Side-chain replacements in a nanobody designed against a bacterial deaminase domain

Target, a bacterial CMP/dCMP-type deaminase domain-containing protein: MYLTDSFFMQAAYKQAICAYNQNEVPVGAVIIAPDGAIVAQAYNMVEQTNNPFAHAEMLAIEAAASSIGDWRLQGYSIYVTLEPCALCMQAIIRSRISTLVFATRSLQEGFSLDRYTTFQLYQIPITIREGCGQRQAAELLRKFFRKKRRDGGKQEDIR

Starting nanobody (VHH): QVQLVESGGGLVQAGDSLRLSCAASGRTSDFGTMAWFRQAPGKEREFVAAIFTFSGKTYYADSVRGRFTISKDNAKNTVNLRMNSLKSEDTAIYYCAASLAAAVSLPNLPKYYEYWGQGTQVTVSS

The two are predicted to dock like this:
């Protein structure tokens, strides 16, 4: 019996909180085996590692592949608190992940099917669901960027 | 709040074995990675070993590979470090660390670990 999307997205959200506490863009991801087991979890570490590719999705895929000893993740699901960017979406497709669930859209960097015709052209067989945990994921992102504005520049403006 | 508490340190002779344990206290979360670091006097903290809790995959510093074994006891929610063939250069304070993430490509980086114990002293006399 599989756990609901809500349970898995909450696990991803806990990772996003870790990113927030490390002053990273608060994105979390988990990878779920076909039997419902969590096999990887990660959060955004771009600033910590000085690596622009150290997104939650990228780290989670690497960890899952390492855990099972296979780069092919057919039948696996990834839960992410923020719509993957184009780079991470290609990594998800390349790893053969069967299901993507994301909580909230990324209006500036999201892969969005309307903006990336590659998925439409190749008829890539991935199930995509969105919206589970949207409210808390969006609020965490808004809180992070509000904090960044205060710390980085808005404090001077408020004076 | 999660606390990590190490135990099992002490004074031993070169060639002896010792077993360190790390227990989480308070409300625990599912950690993705647990690790041991050590710090000798006058030196920087260095990586010893890590375990990826979902798969059991382990990583070791070159200086301890083949002599030390990291393991996790899920029933007791502890991580253990079995140290065999101890040398004087193994003398250090040993720290337990945990991360909620499983970033397997960088288990040797202290910055990836959100939780740290207070440390336990291991002294190896020759």
């Amino acid at each position: 019996m599989y756990l609901t999307d809500s349970f898995f997205m909450q696990a991803a959200y806990k990772q996003a909180i870790c990113a927030y506490n490390q002053n990273e863009v608060p994105v979390g991801a988990v990878i779920i085996a076909p039997d419902g087991a969590i096999v990887a979890q990660a959060y955004n570490m771009v600033e910590q590692t000085n690596n622009p590719f150290a997104h939650a999705e990228m780290l989670a895929i690497e960890a899952a592949a390492s855990s099972i000893g296979d780069w092919r993740l057919q039948g696996y699901s990834i839960y992410v608190t923020l719509e993957p960017c184009a780079l991470c979406m290609q990594a998800i497709i390349r790893s053969r992940i069967s299901t993507l669930v994301f909580a909230t859209r990324s209006l500036q960097e999201g892969f969005s099917l309307d903006r990336y015709t590659t998925f439409q052209l190749y008829q890539i067989p991935i199930t995509i669901r969105e919206g589970c945990g949207q409210r808390q994921a969006a609020e965490l992102l808004r809180k992070f960027f509000r904090k960044k504005r205060r710390d980085g520049g808005k404090q001077e403006d408020i004076r | 709040q999660v606390q990590l508490v190490e135990s099992g340190g002490g004074l031993v002779q070169a060639g002896d074995s010792l077993r360190l344990s790390c227990a989480a206290s308070g409300r625990t979360s599912d950690f993705g990675t647990m690790a041991w670091f050590r710090q000798a006097p006058g030196k920087e903290r260095e990586f010893v070993a890590a375990i990826f809790t979902f798969s059991g995959k382990t990583y070791y510093a070159d200086s301890v590979r083949g002599r030390f074994t990291i393991s996790k006891d899920n029933a007791k929610n502890t991580v253990n470090l079995r140290m065999n063939s101890l040398k004087s250069e193994d003398t250090a304070i040993y720290y337990c660390a945990a991360s909620l993430a499983a970033a397997v490509s960088l288990p040797n980086l202290p910055k990836y670990y959100e939780y740290w114990g207070q440390g336990t002293q291991v002294t190896v006399s020759s």

The target site comprises helix residues K14, Q15, C18, Q48, T49, L59, E62, A63, S66 and S67, strand residues V39, Q41, A42 and Y43, and loop residues I38 and M45. Numbering is sequential along each chain, not by an antibody scheme, and residues below belong to the nanobody unless assigned to the target. All structures are predicted, and effects on binding come from a model's scoring of the interface, not from measurement. Each mutant is built on and compared with the working design, the best so far. Initially this is the starting nanobody, which the model cannot place reliably on the target.

1. V to A at position 104, in CDR3, is superior by the score. The nanobody now takes a defined position, with A104 just grazing target E62. The space beside this helix may suit a methyl group better than a branched side chain. The replacement is carried forward.

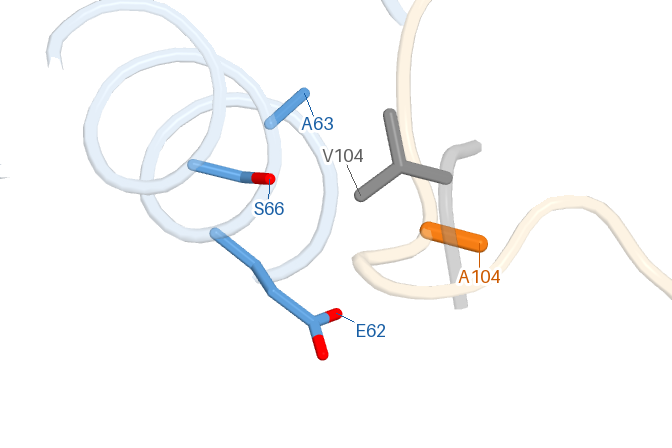
V to A at position 104, with the old side chain in gray, the new one in orange and target E62, A63 and S66 in blue. Throughout, dashed lines are the polar contacts of just the one model drawn; the text goes by what most predictions agree on, which may be fewer bonds.

2. F to I at position 31 (CDR1) and L to V at position 100 (CDR3) leave the score essentially unchanged. Residue 31 still only brushes target Q41. V100 keeps the backbone hydrogen bonds to target Q15 and Q41 and the packing against target C18. It also reaches target Y43, and the K111 backbone bonds to target Q48, but with no net benefit. Neither replacement is kept.

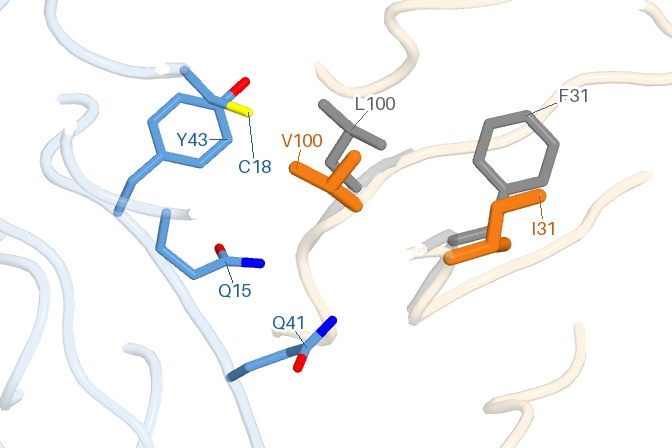
L to V at position 100 and F to I at position 31, with target Q15, C18, Q41 and Y43.

3. With G to P at position 32 (CDR1), Y to N at position 59 (CDR2), and S to R at position 105 and E to K at position 114 (CDR3), the mutant is far less likely to bind, by the model. It has no reliable placement and is dropped. In the working design, G32 lies lightly against target Q41, while Y59, S105 and E114 hydrogen-bond to target S66, E62 and Y43, respectively. Disturbing these polar contacts together is a plausible cause, but no single replacement can be blamed.

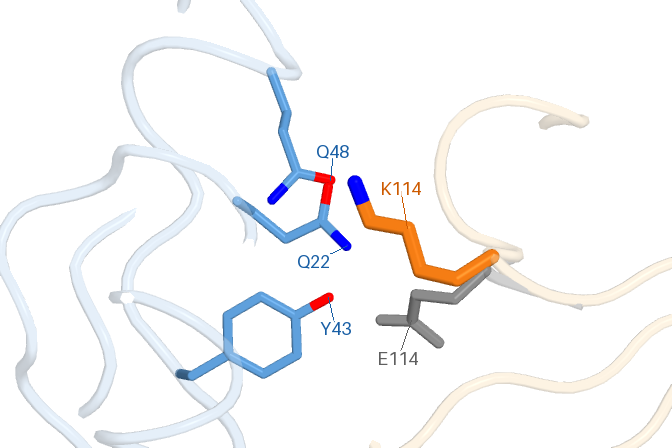
E to K at position 114, laid onto the earlier design's pose, with target Q22, Y43 and Q48.

4. F to E at position 52 (CDR2) and A to I at position 104 make the modelled interaction much weaker. The complex becomes uncertain, and the working design stands. F52 rests on target A63, a nonpolar contact that would poorly suit a carboxylate. Isoleucine also restores branching near target E62, where removing it helps in mutant 1. Either could be responsible.

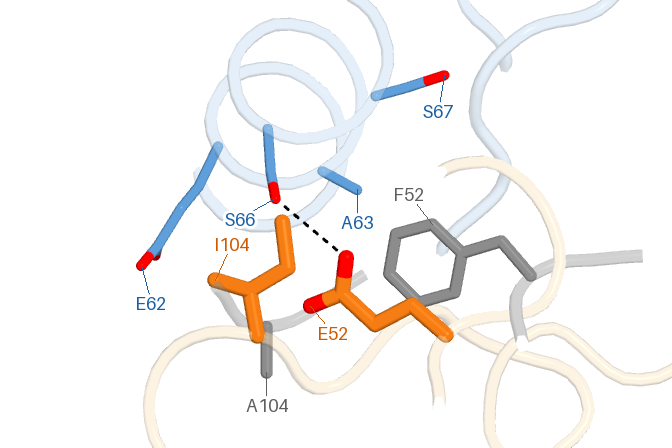
A to I at position 104 and F to E at position 52, with target E62, A63, S66 and S67.

5. F to M at position 54 and S to T at position 55 (CDR2), combined with A to F at position 103 and S to Y at position 105 (CDR3), are far inferior by the score. The model settles on no dependable arrangement, and all are discarded. Beforehand, F54 covers target I38 and Q41, S55 bonds to target S67, A103 meets target L59, and S105 bonds to target E62. Aromatic rings in place of the small CDR3 residues may crowd the helix, though this is not tested separately.

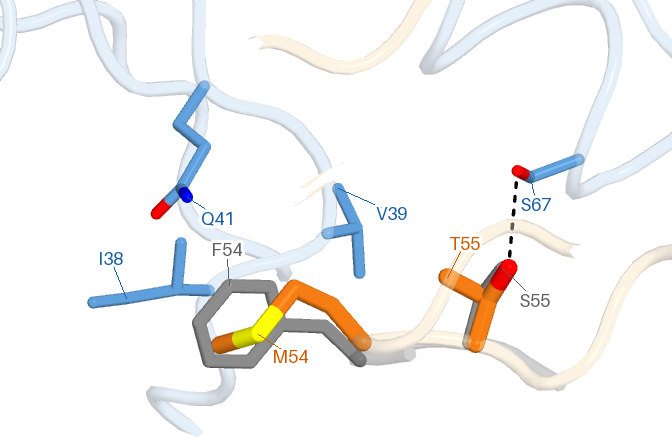
F to M at position 54 and S to T at position 55, with target I38, V39, Q41 and S67.

6. After K to Q at position 57 (CDR2) and A to Y at position 102 (CDR3), binding is much less likely, by the model. No trustworthy pose remains, and the pair is rejected. K57 normally lies along target S66 and S67, and A102 forms a main-chain hydrogen bond with the backbone of target Q41. That bond requires a close approach, which tyrosine might obstruct, although the lysine replacement may also contribute.

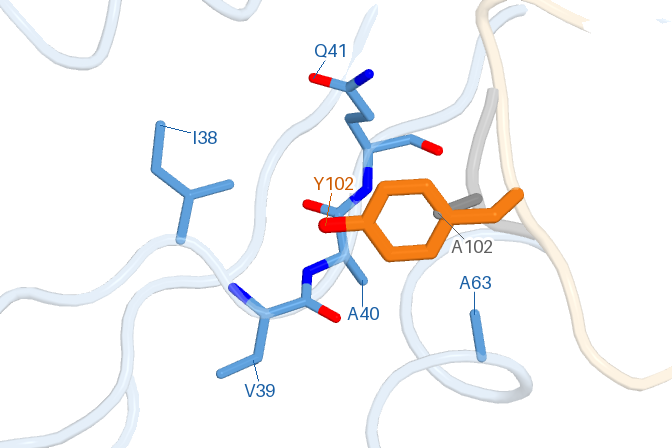
A to Y at position 102, with target I38, V39, A40, Q41 and A63.

7. L to P at position 100 strengthens the modelled interaction. Proline preserves leucine's backbone hydrogen bonds to target Q15 and Q41 and its contact with target C18. Elsewhere, L106 reaches target M45, and E114 exchanges packing on target Y43 for a hydrogen bond to target Q22. Proline's carbonyl can still accept hydrogen bonds, and its ring may hold the loop in a suitable shape. P100 enters the working design.

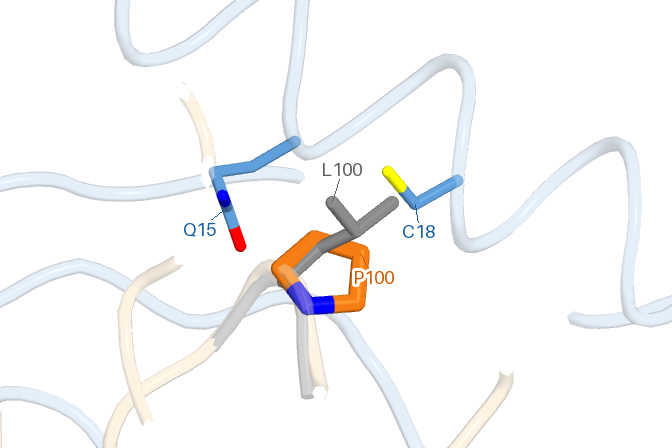
L to P at position 100, with target Q15 and C18.

8. F to L at position 31 with S to N at position 99 (CDR3) is greatly inferior by the score. The mutant cannot be placed with confidence and is set aside. F31 scarcely reaches target Q41 and S99 has no consistent partner, so the contacts do not explain the loss.

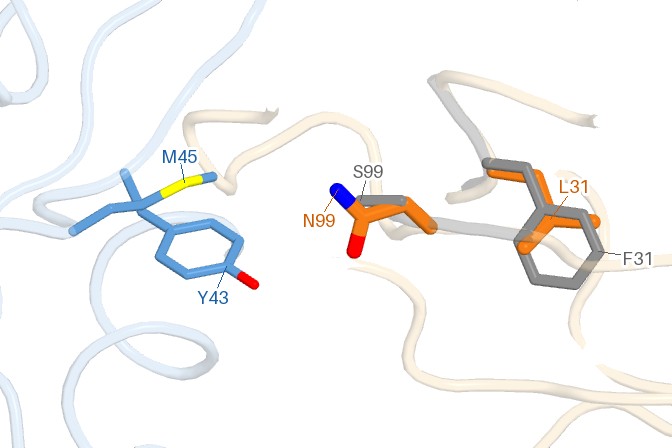
F to L at position 31 and S to N at position 99, laid onto the earlier design's pose, with target Y43 and M45.

9. A to S at position 101, in CDR3, weakens the modelled interaction. Serine sits against target A42 and Y43 as alanine does, while L106 loses its contact with target M45. A hydroxyl is probably costly to bury here without a hydrogen-bond partner. A101 stays.

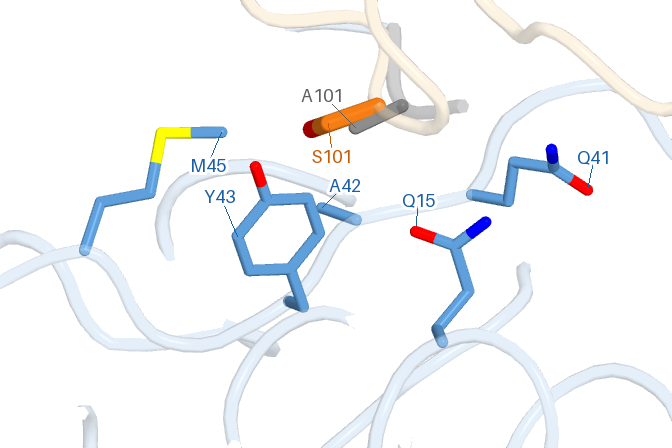
A to S at position 101, with target Q15, Q41, A42, Y43 and M45.

10. The mutant carrying F to L at position 31 and E to A at position 114 is less likely to bind, by the model. Residue 31 remains marginal to target Q41, and alanine cannot make glutamate's hydrogen bond to target Q22. That loss may matter in this background, but the two effects are not separated. The working design is unchanged.

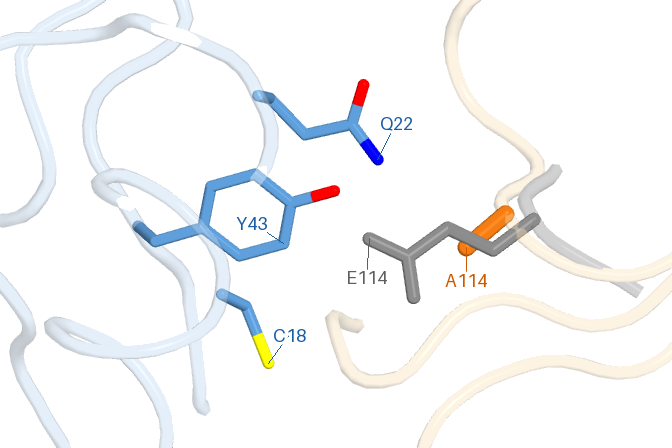
E to A at position 114, with target C18, Q22 and Y43.

11. F to L at position 31, S to T at position 55, and, in CDR3, L to S at position 109 and Y to F at position 112 are together superior by the score. T55 keeps the hydrogen bond to target S67 and adds packing on target V39 and S67, consistent with its extra methyl group. F112 rests on target M45 as tyrosine does, L31 stays peripheral, and residue 109 has no lasting contact in either form. L106 leaves target M45. Threonine offers the most visible explanation, without being isolated, and all four are retained.

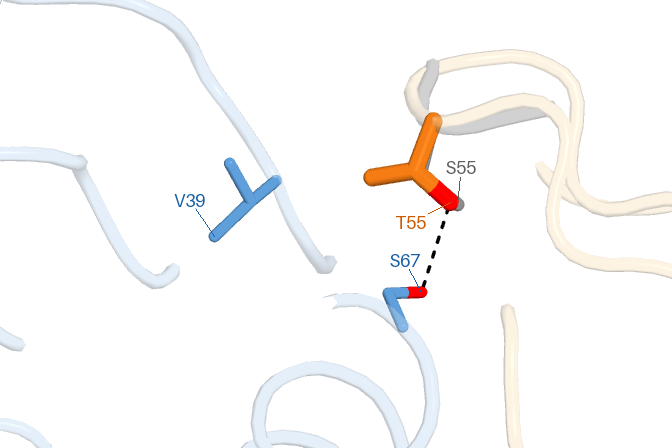
S to T at position 55, with target V39 and S67.

12. S to N at position 99, alone, makes binding about equally likely, by the model. Unlike serine, asparagine hydrogen-bonds to and lies against target Y43. Meanwhile A103 loses contact with target L59, perhaps offsetting the gain. The replacement is not adopted here.

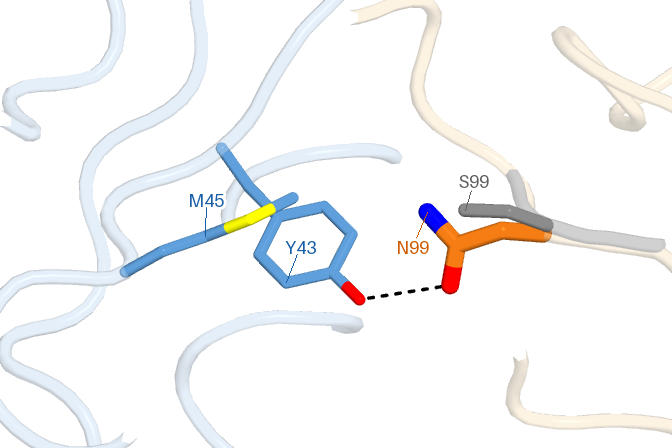
S to N at position 99, with target Y43 and M45.

13. With F to L at position 112 and E to A at position 114, the modelled interaction gets stronger. Leucine maintains the nonpolar contact with target M45, and K111 gains a hydrogen bond to the backbone of target Q48. A114 gives up bonds to target Q22 and Y43, which thus appear dispensable in this setting. Leucine may fit the methionine better, but the credit cannot be divided. Both are carried forward.

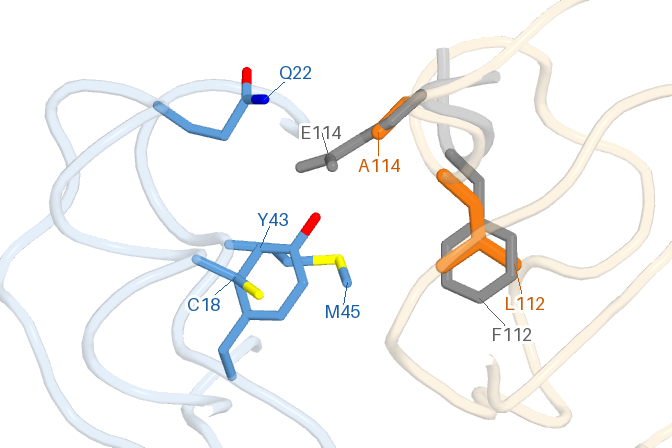
F to L at position 112 and E to A at position 114, with target C18, Q22, Y43 and M45.

14. S to N at position 99 and P to L at position 107 (CDR3) yield a mutant more likely to bind, by the model. N99 hydrogen-bonds to target Y43, while neither residue at 107 engages the target steadily. The S105 backbone gains a bond to target E62, K57 leaves target S66, and K111 loses its bond to the target Q48 backbone. Since N99 alone is neutral in the background of mutant 12, removing the proline may let the loop adjust around it. This becomes the working design.

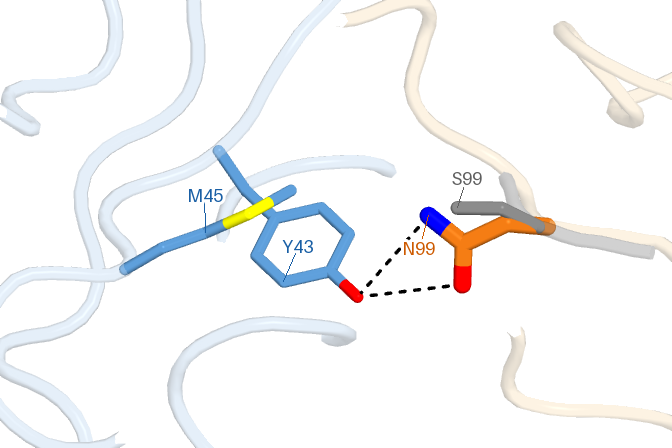
S to N at position 99, shown beside target Y43 and M45.

15. Y to R at position 59 is inferior by the score. Arginine still hydrogen-bonds to target S66, but F52 no longer rests on target A63. The tyrosine ring may help position F52, so preserving the hydrogen bond seems insufficient. Y59 is kept.

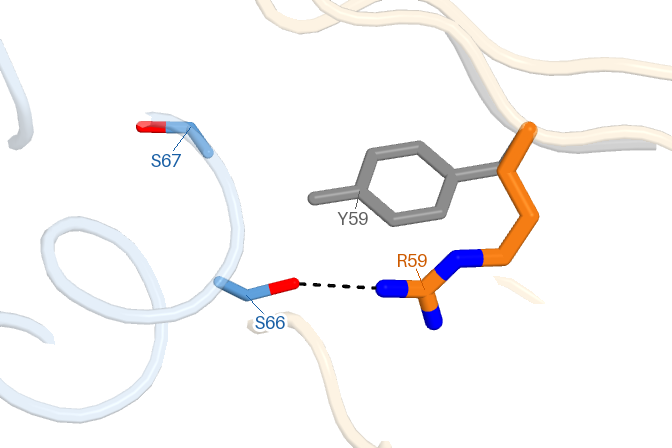
Y to R at position 59, with target S66 and S67.

16. G to F at position 32 and F to M at position 52 leave the modelled interaction far weaker. Where glycine only skims target Q41, F32 contacts target V39, A40 and Q41, and M52 retains the contact with target A63. The contacts alone do not explain this result. The added ring may strain CDR1, or methionine may substitute poorly for the aromatic F52. Neither is retained.

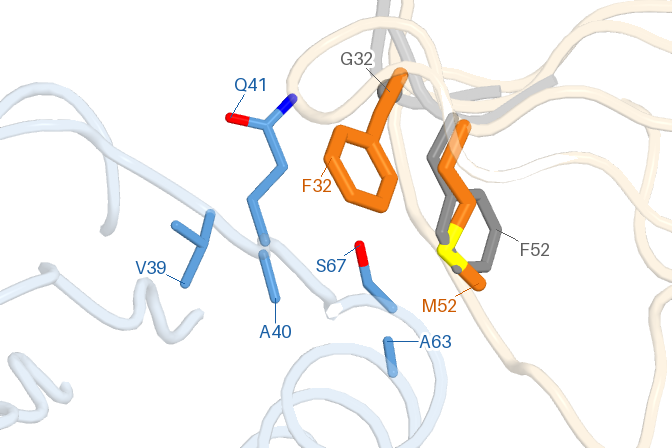
G to F at position 32 and F to M at position 52, with target V39, A40, Q41, A63 and S67.

Mutant 14 is the best design overall, far superior to the start by the score and with a confidently predicted interface.

Final sequence: QVQLVESGGGLVQAGDSLRLSCAASGRTSDLGTMAWFRQAPGKEREFVAAIFTFTGKTYYADSVRGRFTISKDNAKNTVNLRMNSLKSEDTAIYYCAANPAAAASLLNSPKLYAYWGQGTQVTVSS

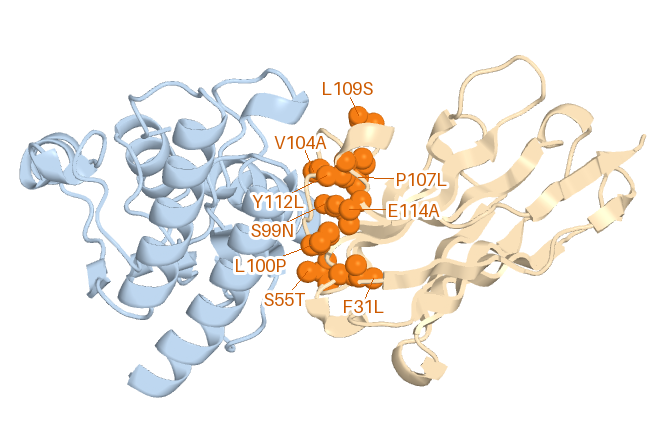
The final complex, with the target in pale blue, the nanobody in pale orange and side chains that differ from the start as orange spheres.

The predictions favor a CDR3 that brings its backbone close to the target. P100 bonds through its main chain to target Q15 and Q41, and A102 pairs with the backbone of target Q41. Small nonpolar side chains suit position 101, against target A42 and Y43, and position 104, against target E62. Around these, polar N99 and S105 bond to target Y43 and E62, while nonpolar L106 and L112 cover target T49 and M45.

In CDR2, the favored design has aromatic F52 over target A63 and F54 over target I38, V39 and Q41, with hydroxyl-bearing T55 and Y59 bonding to target S67 and S66. In CDR1, D30 forms a salt bridge with target K14, which also has the like-charged R27 nearby. Neither of these two nanobody positions is varied.

The predictions disfavor a hydroxyl at 101, branching at 104 and arginine at 59. Bulky residues at 32, 102, 103 or 105 and loss of the F52 ring also look best avoided, although that evidence comes only from combined replacements. Added contacts do not by themselves ensure stronger predicted binding.